# Nanobody mutants against a Tetracyclin repressor-like C-terminal domain-containing protein

The target is a Tetracyclin repressor-like C-terminal domain-containing protein from Streptoalloteichus.

Target sequence: MIQAVSYVFQVDGESVWSPALRIGHLFLAIANQLSENLNQDHGFSMMASDFVDIDGNTFAAFVQSLLNSSVMTNVTYEHLSRGFLATCLAILVRAGVPVHLQGPEQQELMEYGKALLRHMPDL

Starting nanobody (numbered sequentially, like the target): EVQLAESGGGLVEPGGSLRLSCAASGRTDIIQRLGWGRQAPGKQRELVATINKNGNTYYVDSVKGRFTISRDNAKNTVYLQMNSLKPEDTAVYYCNALTRDSSGRETDSWGQGTQVTVSS

Here is the predicted structure of the unmutated complex.
Amino acid sequence: MIQAVSYVFQVDGESVWSPALRIGHLFLAIANQLSENLNQDHGFSMMASDFVDIDGNTFAAFVQSLLNSSVMTNVTYEHLSRGFLATCLAILVRAGVPVHLQGPEQQELMEYGKALLRHMPDL
Amino acid sequence: EVQLAESGGGLVEPGGSLRLSCAASGRTDIIQRLGWGRQAPGKQRELVATINKNGNTYYVDSVKGRFTISRDNAKNTVYLQMNSLKPEDTAVYYCNALTRDSSGRETDSWGQGTQVTVSS
Repeated sequence: MIQAVSYVFQVDGESVWSPALRIGHLFLAIANQLSENLNQDHGFSMMASDFVDIDGNTFAAFVQSLLNSSVMTNVTYEHLSRGFLATCLAILVRAGVPVHLQGPEQQELMEYGKALLRHMPDL
Repeated sequence: EVQLAESGGGLVEPGGSLRLSCAASGRTDIIQRLGWGRQAPGKQRELVATINKNGNTYYVDSVKGRFTISRDNAKNTVYLQMNSLKPEDTAVYYCNALTRDSSGRETDSWGQGTQVTVSS
């Protein structure tokens, strides 16, 4: 193979996650749809077709808005979005960018995100 | 619509340097990313370096450490400082802008190109 086999995601220029192309495509597609649903920027910049820079402050604000939205209070919306939110939290943990967690439900989601880190190569 | 005007190409010996400039005009408010691509004879155009609104950069491996992209937001101008040039860098260099419209659609715009030739 002479083409890229993975994405690179960086937060403020520092690599945080290098998923396989299909996983990165799915993650971006969900991020774009939730950004549209919230009418709020997720902070991702496509620097090349397989290379994404994330503005840490904008991304943290986006995740915070998701945590404060119907994504967490509607059962089906939360169920469908849970994996994405956990992955976002894992990225923020690895990047050292904090978010404010309210209550045991959000704390449990953060623990899922931390557990995901062992499965999230960063190069 | 965005218009891109490149300058600074030329002939240089291996190991030499050139600085490319590109002025963006028109709908510069919708630019998400500026950059440079290049097309060598018989090859497809490839992105070489990009810079986003926050100043974060991307480079292809073949130019890392040798090329530096920068921008002057007040002038809507992007620069490519090319050092330690090699014959393999010979190509037409194109300014690139990624724009995003109100519906979220992203589109690449390209300039006319400026020739860079690295030869003894």

All structures and outcomes here are computed predictions about the binding interface, and none has been measured.

## S103G/E106D

Both changes are in the nanobody's CDR3, where S103 has no steady target contact and E106 only grazes target M46. Following S103G/E106D, the target is predicted to be bound better than by the starting design, so this mutant becomes the incumbent.

G103 brushes target E36, and D106 still grazes M46. Glycine may let the loop bend more easily, but these faint contacts don't explain the gain, and neither change can be credited alone.

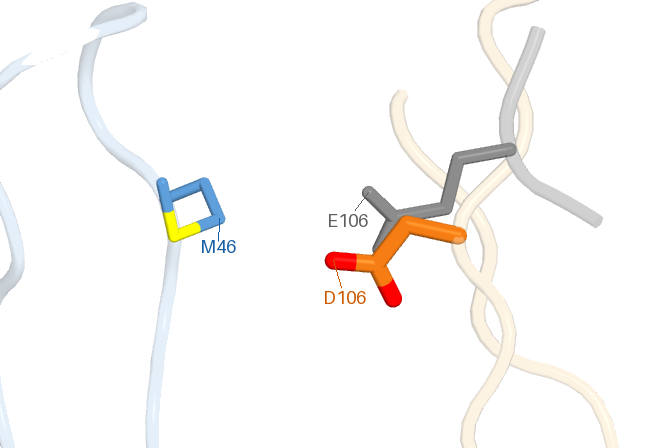
E106D beside target M46, with the old side chain gray, the new one orange and target residues blue. Each close-up shows one of several predicted models, with close polar atoms joined by dashes; the discussion ignores those that don't recur across predictions.

## L98F

L98, in CDR3, lightly touches target M46. For L98F, the model expects binding to fall sharply, and the incumbent stays.

The mutant has no reliable docked position. A rigid phenyl ring may be too bulky for the space leucine occupies, though there are no trustworthy contacts to check that against.

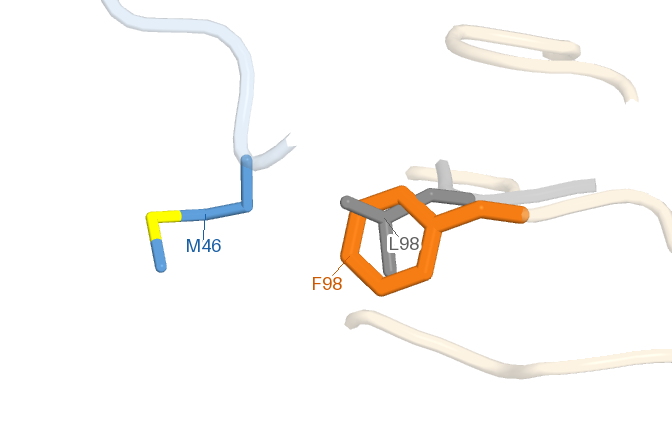
L98F with target M46.

## N56Y/D101Y

N56 in CDR2 hydrogen-bonds to and packs against target D53, while D101 in CDR3 has no steady contact. If N56Y/D101Y is tested, it should come out ahead of the incumbent, and both changes are carried forward.

Y56 gives up the hydrogen bond to D53 but makes one to the target's D12 backbone, and lies against D12, G13 and D53. Y101 makes no steady contact, although its neighbour S102 gains a hydrogen bond to the backbone of target N39. The tyrosine's longer reach at 56 is a plausible reason, but shedding a negative charge at 101 could also help against this acidic surface.

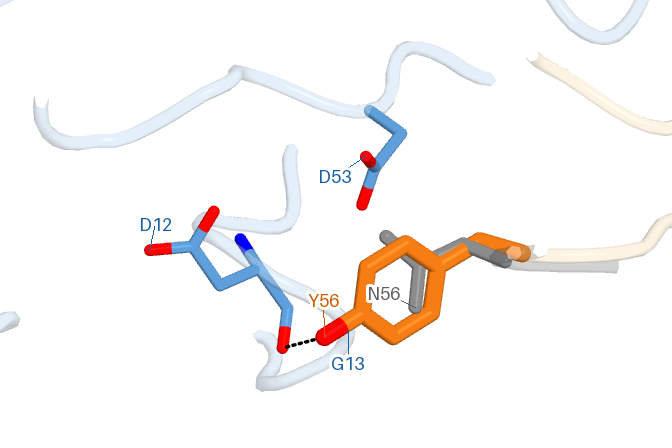
N56Y with target D12, G13 and D53.

## D108E

D108 in CDR3 has no lasting contact with the target. Under the D108E variant, interaction with the target is predicted to be favoured, making it the new incumbent.

E108 keeps the charge, adds a methylene and likewise stays off the target. The contacts offer no explanation.

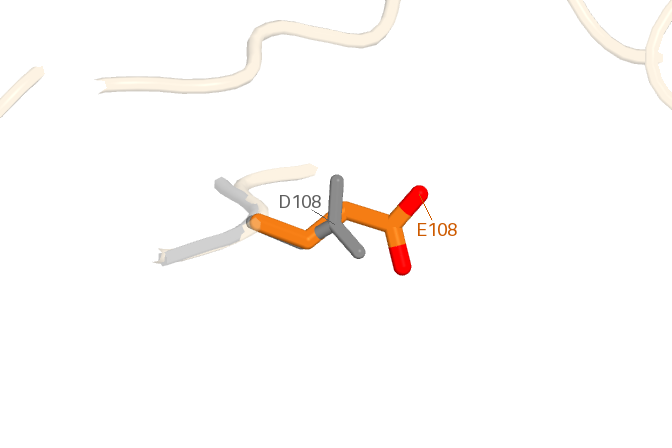
D108E, with no target residue close enough to be drawn.

## R105K/D106Y

In CDR3, R105 packs against target N32, hydrogen-bonds to Q33 and forms a salt bridge with E36. D106 just brushes target M46. Following R105K/D106Y, predicted binding is far worse than the incumbent's, and neither change is kept.

K105 merely grazes E36. Y106 hydrogen-bonds to the target's F44 backbone and packs on M46, as nanobody L98 now does too. Nanobody R100 trades its own bond to the F44 backbone for one to target S35, and S102 loses its bond to target N39. The tyrosine seems to displace R100, so its new contacts may come at the expense of the rest of the loop.

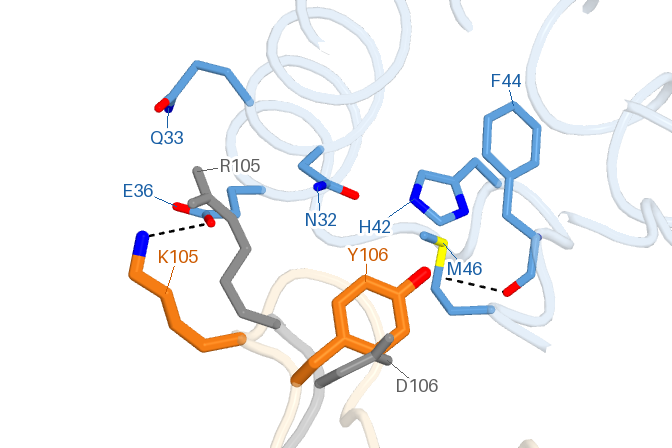
R105K/D106Y with target N32, Q33, E36, H42, F44 and M46.

## D106F

This time D106, with its light touch on target M46, is changed alone. For D106F, the model expects binding to drop steeply, so aspartate stays.

F106 packs against target H42 and M46, and nanobody L98 also settles on M46, but R105 loses its contacts with target N32 and Q33. Both aromatics tried at 106 add packing while R105 loses its grip, which suggests that a ring here pushes CDR3 out of a better arrangement.

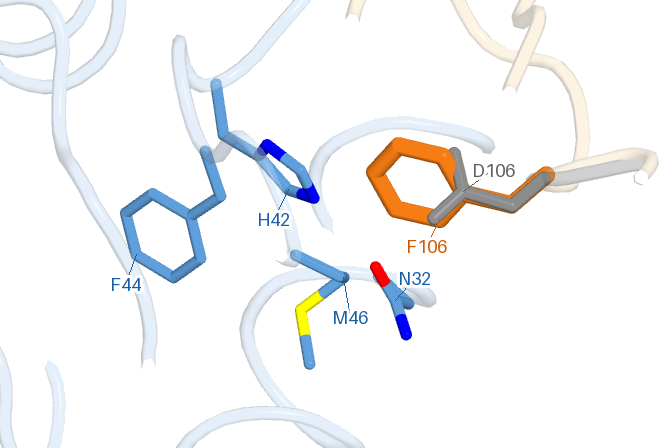
D106F with target N32, H42, F44 and M46.

## R33V/S102R

R33 in CDR1 hydrogen-bonds to the target's M46 backbone and rests on M47. S102 in CDR3 hydrogen-bonds to the backbone of target N39. If R33V/S102R is tested, it is expected to beat the incumbent, and it takes over.

Both of those hydrogen bonds go. V33 packs against target S45 and M47, and R102 against N39. Elsewhere in CDR3, L98 gains packing on target M46, R100 gains packing on H42, and the G104 backbone bonds to S35, while R105 loses its links to Q33 and E36. A compact hydrophobic residue at 33 may suit the methionine-bearing strand and let CDR3 settle closer, though the two changes aren't separated.

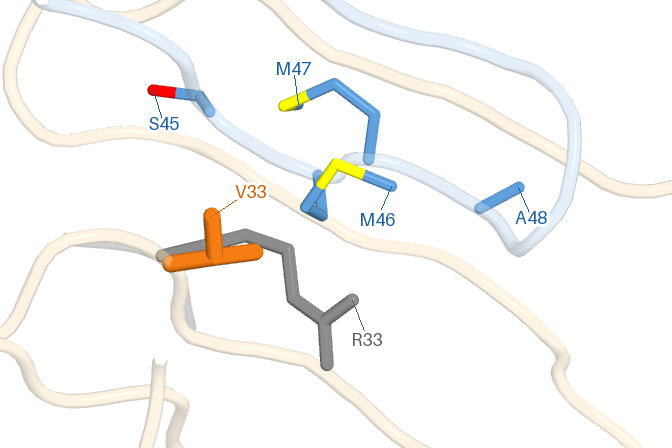
R33V with target S45, M46, M47 and A48.

## T57S

T57 in CDR2 makes only glancing contact with target M47. Under the T57S variant, predicted interaction with the target is essentially unaffected, and the incumbent keeps threonine.

S57 grazes M47 in the same way, so the missing methyl group probably does little at the interface.

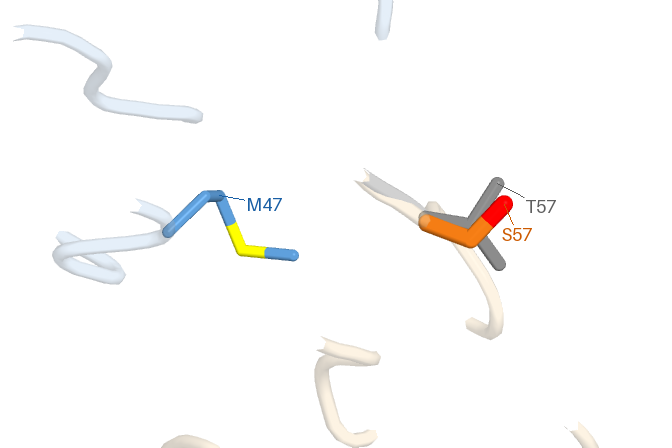
T57S with target M47.

## D29F/N52S

D29 in CDR1 has no steady target contact. N52 in CDR2 hydrogen-bonds to target S45 and D53 and packs against S45 and M47. Following D29F/N52S, the target is predicted to be bound less well than by the incumbent, which stays.

F29 finds no partner, and S52 retains only the M47 packing. Nanobody K53 gains a salt bridge with target D41, and R100 shifts its packing from target H42 to D41. Serine is probably too short to bridge S45 and D53 as asparagine's amide does, although a cost from F29 can't be excluded.

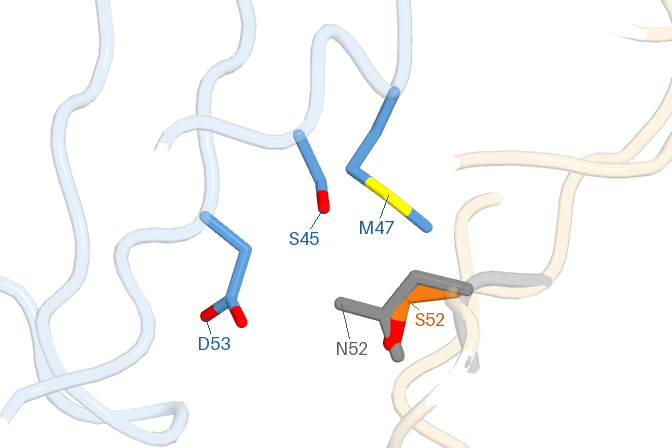
N52S with target S45, M47 and D53.

## R105K

In the current incumbent, R105 just packs against target N32. For R105K, the model expects binding to hold about steady, and arginine is retained.

K105 makes the same contact, which either long side chain can apparently supply. This doesn't show that lysine was harmless in R105K/D106Y, because arginine then had polar contacts to lose.

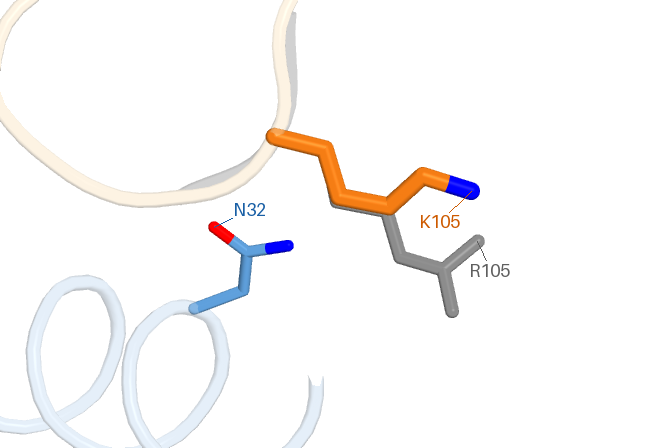
R105K with target N32.

## Y56K/G104K

Y56 covers target D12, G13 and D53 and bonds to the D12 backbone. G104 bonds through its own backbone to target S35. If Y56K/G104K is tested, it should trail the incumbent, so it is not taken forward.

K56 keeps only the packing on D53. K104 forms a salt bridge with target E36, but the S35 bond disappears, as does the packing of nanobody R100 on H42 and R105 on N32. Adding positive charge near an acidic surface apparently doesn't make up for the lost fit.

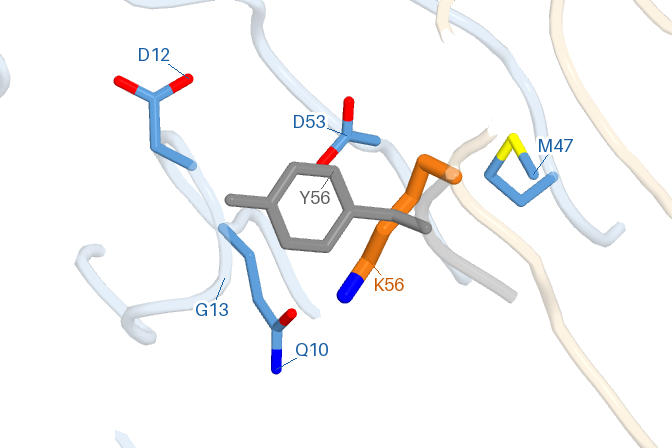
Y56K with target Q10, D12, G13, M47 and D53.

## Y56M/G103E

Y56 again starts out against target D12, G13 and D53, while G103 skims target S35, E36, N39, Q40 and D41. Under the Y56M/G103E variant, interaction is predicted to be strongly disfavoured, and both changes are dropped.

M56 packs on target M47 and D53 but leaves the D12 loop, and E103 has no steady contact. Nanobody R100, R102 and G104 lose their contacts with target H42, N39 and S35, respectively. Glutamate near the target's E36 and D41 could repel the loop, on top of whatever losing the tyrosine costs.

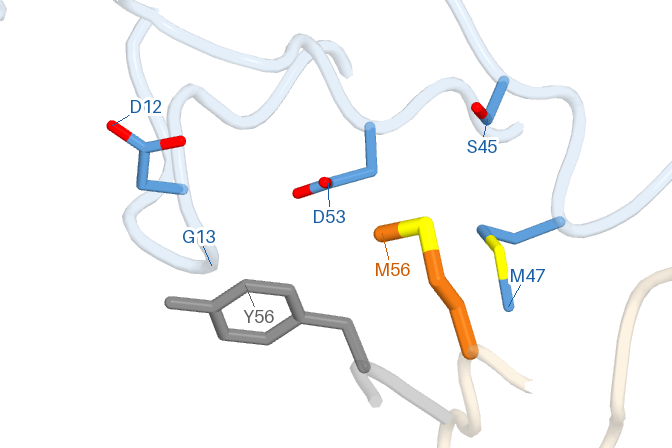
Y56M with target D12, G13, S45, M47 and D53.

## N52W/R100L

N52 links target S45 and D53 and packs on M47. R100 in CDR3 forms a salt bridge with target D41, packs against H42 and hydrogen-bonds to the F44 backbone. Following N52W/R100L, modelled binding is far weaker than the incumbent's, and the mutant is discarded.

No dependable complex emerges. Tryptophan likely overfills the site at 52, and leucine cannot make arginine's polar bonds, so either could be responsible.

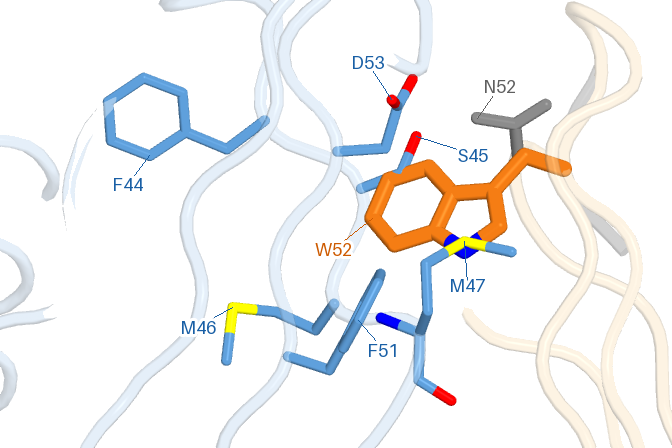
N52W laid onto the earlier design's pose, with target F44, S45, M46, M47, F51 and D53.

## N52R/R100Q

These changes again replace N52, partner of target S45 and D53, and R100, partner of target D41, H42 and F44. For N52R/R100Q, the model expects a large fall in binding, leaving the incumbent in place.

The nanobody docks differently. R52 bonds to the backbones of target V11 and A95 and packs against E14 and A95, while Q100 has no steady contact. Polar replacements alone seem insufficient to hold the original pose, and the new contacts belong to a much poorer arrangement.

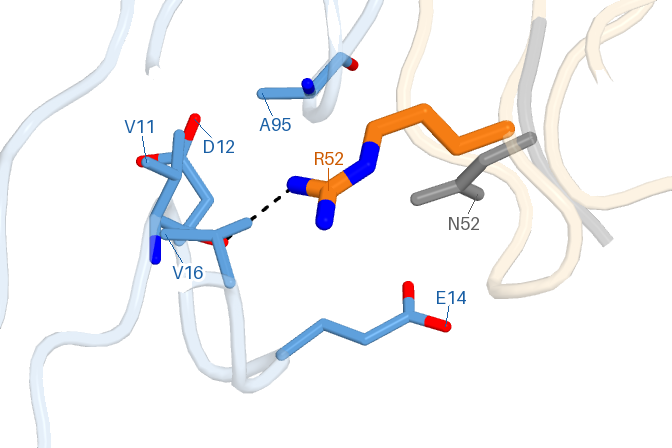
N52R with the old binder laid onto the new pose, showing target V11, D12, E14, V16 and A95.

## N52V/R102S

N52 hydrogen-bonds to target S45 and D53, and R102 lies against target N39. If N52V/R102S is tested, it is predicted to land far behind the incumbent, so it is set aside.

The model cannot place this mutant with confidence. Valine is close to asparagine in size but has no side-chain hydrogen bonding, which makes it a reasonable suspect. Serine at 102 was compatible with docking earlier, though in a different background.

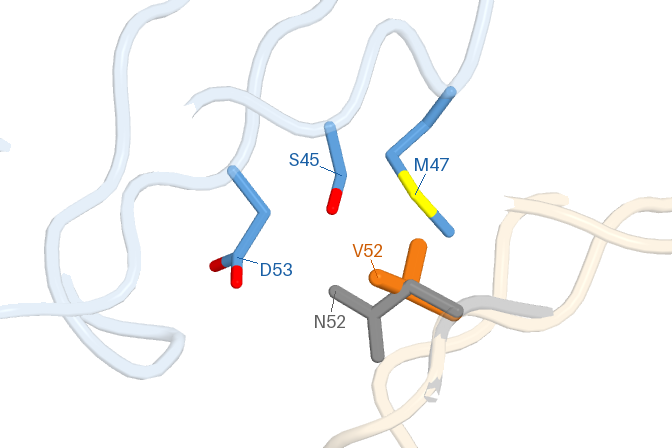
N52V laid onto the earlier design's pose, with target S45, M47 and D53.

## R100N/G104H

R100 engages target D41, H42 and F44, and the G104 backbone bonds to target S35. Under the R100N/G104H variant, the computed interaction is heavily disfavoured, and the incumbent stands.

N100 only brushes target N32 and H42, and H104 packs against E36. The nanobody's R102 backbone picks up hydrogen bonds to target S35, E36 and D41, while R105 leaves N32. The loop appears to rearrange without replacing what arginine's reach and charge supplied, and crowding from H104 may contribute.

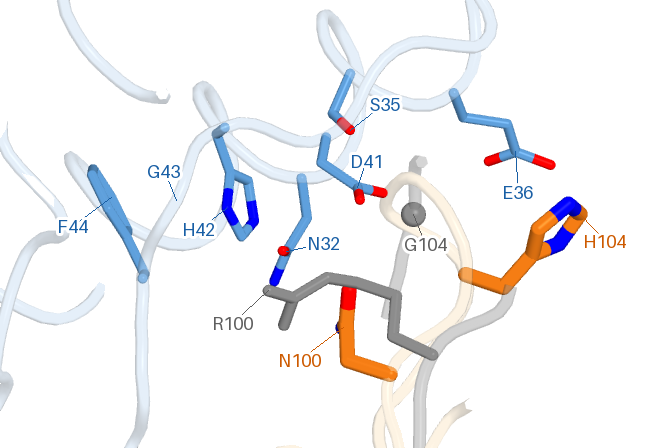
R100N/G104H with target N32, S35, E36, D41, H42, G43 and F44.

## Y58R/R102S

Y58 in CDR2 packs against target M47, A48 and F51, and R102 against target N39. Following Y58R/R102S, the target is expected to be bound much more weakly than by the incumbent, and neither change is adopted.

There is no credible docked structure. Arginine is probably a poor substitute for a ring on this hydrophobic patch. However, both mutants carrying R102S lose their pose, so that change may share the blame.

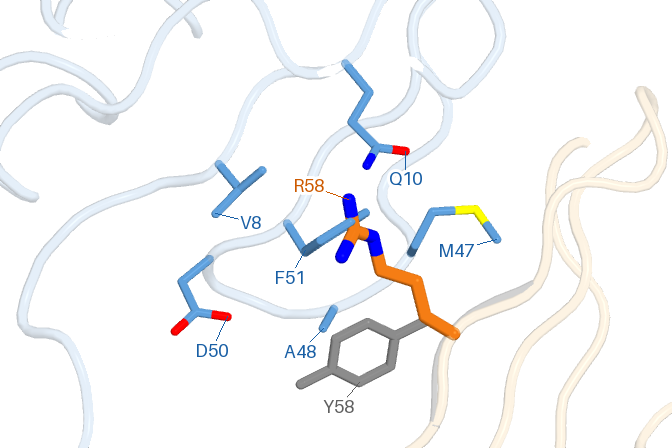
Y58R laid onto the earlier design's pose, with target V8, Q10, M47, A48, D50 and F51.

## The best design and what the target wants

The best design carries R33V/N56Y/D101Y/S102R/S103G/E106D/D108E. Its interface is confidently modelled, and it is predicted to bind far better than the starting nanobody.

Final sequence: EVQLAESGGGLVEPGGSLRLSCAASGRTDIIQVLGWGRQAPGKQRELVATINKNGYTYYVDSVKGRFTISRDNAKNTVYLQMNSLKPEDTAVYYCNALTRYRGGRDTESWGQGTQVTVSS

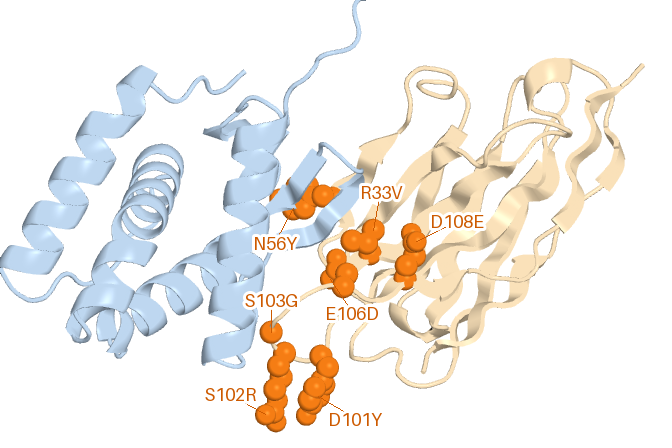
The final complex, with the target pale blue, the nanobody pale orange and side chains that differ from the start as orange spheres.

The predictions favor compact hydrophobic and aromatic packing around the target's S45–A48 strand. Nanobody V33, T50, N52 and Y58 surround target M47, with T50 also bonding to its backbone, while L98 meets M46 and framework L47 meets A48. Around that core, they favor polar groups with the right reach: N52 for target S45 and D53, N54 for D55, and Y56 for the D12 backbone.

In CDR3, the favored arrangement has R100 spanning target D41, H42 and F44, R102 against N39, and glycines at 103 and 104 near the S35–E36 helix. Position 105 accepts arginine or lysine in this background, and CDR2 position 57 accepts threonine or serine.

The predictions argue against phenylalanine at 98 and aromatics at 106. Every mutant that replaces N52, Y56, Y58, R100, G103 or G104 also fares worse, though always with a second change present. A new salt bridge or extra packing is not worth having, in these models, if it unseats the contacts around it.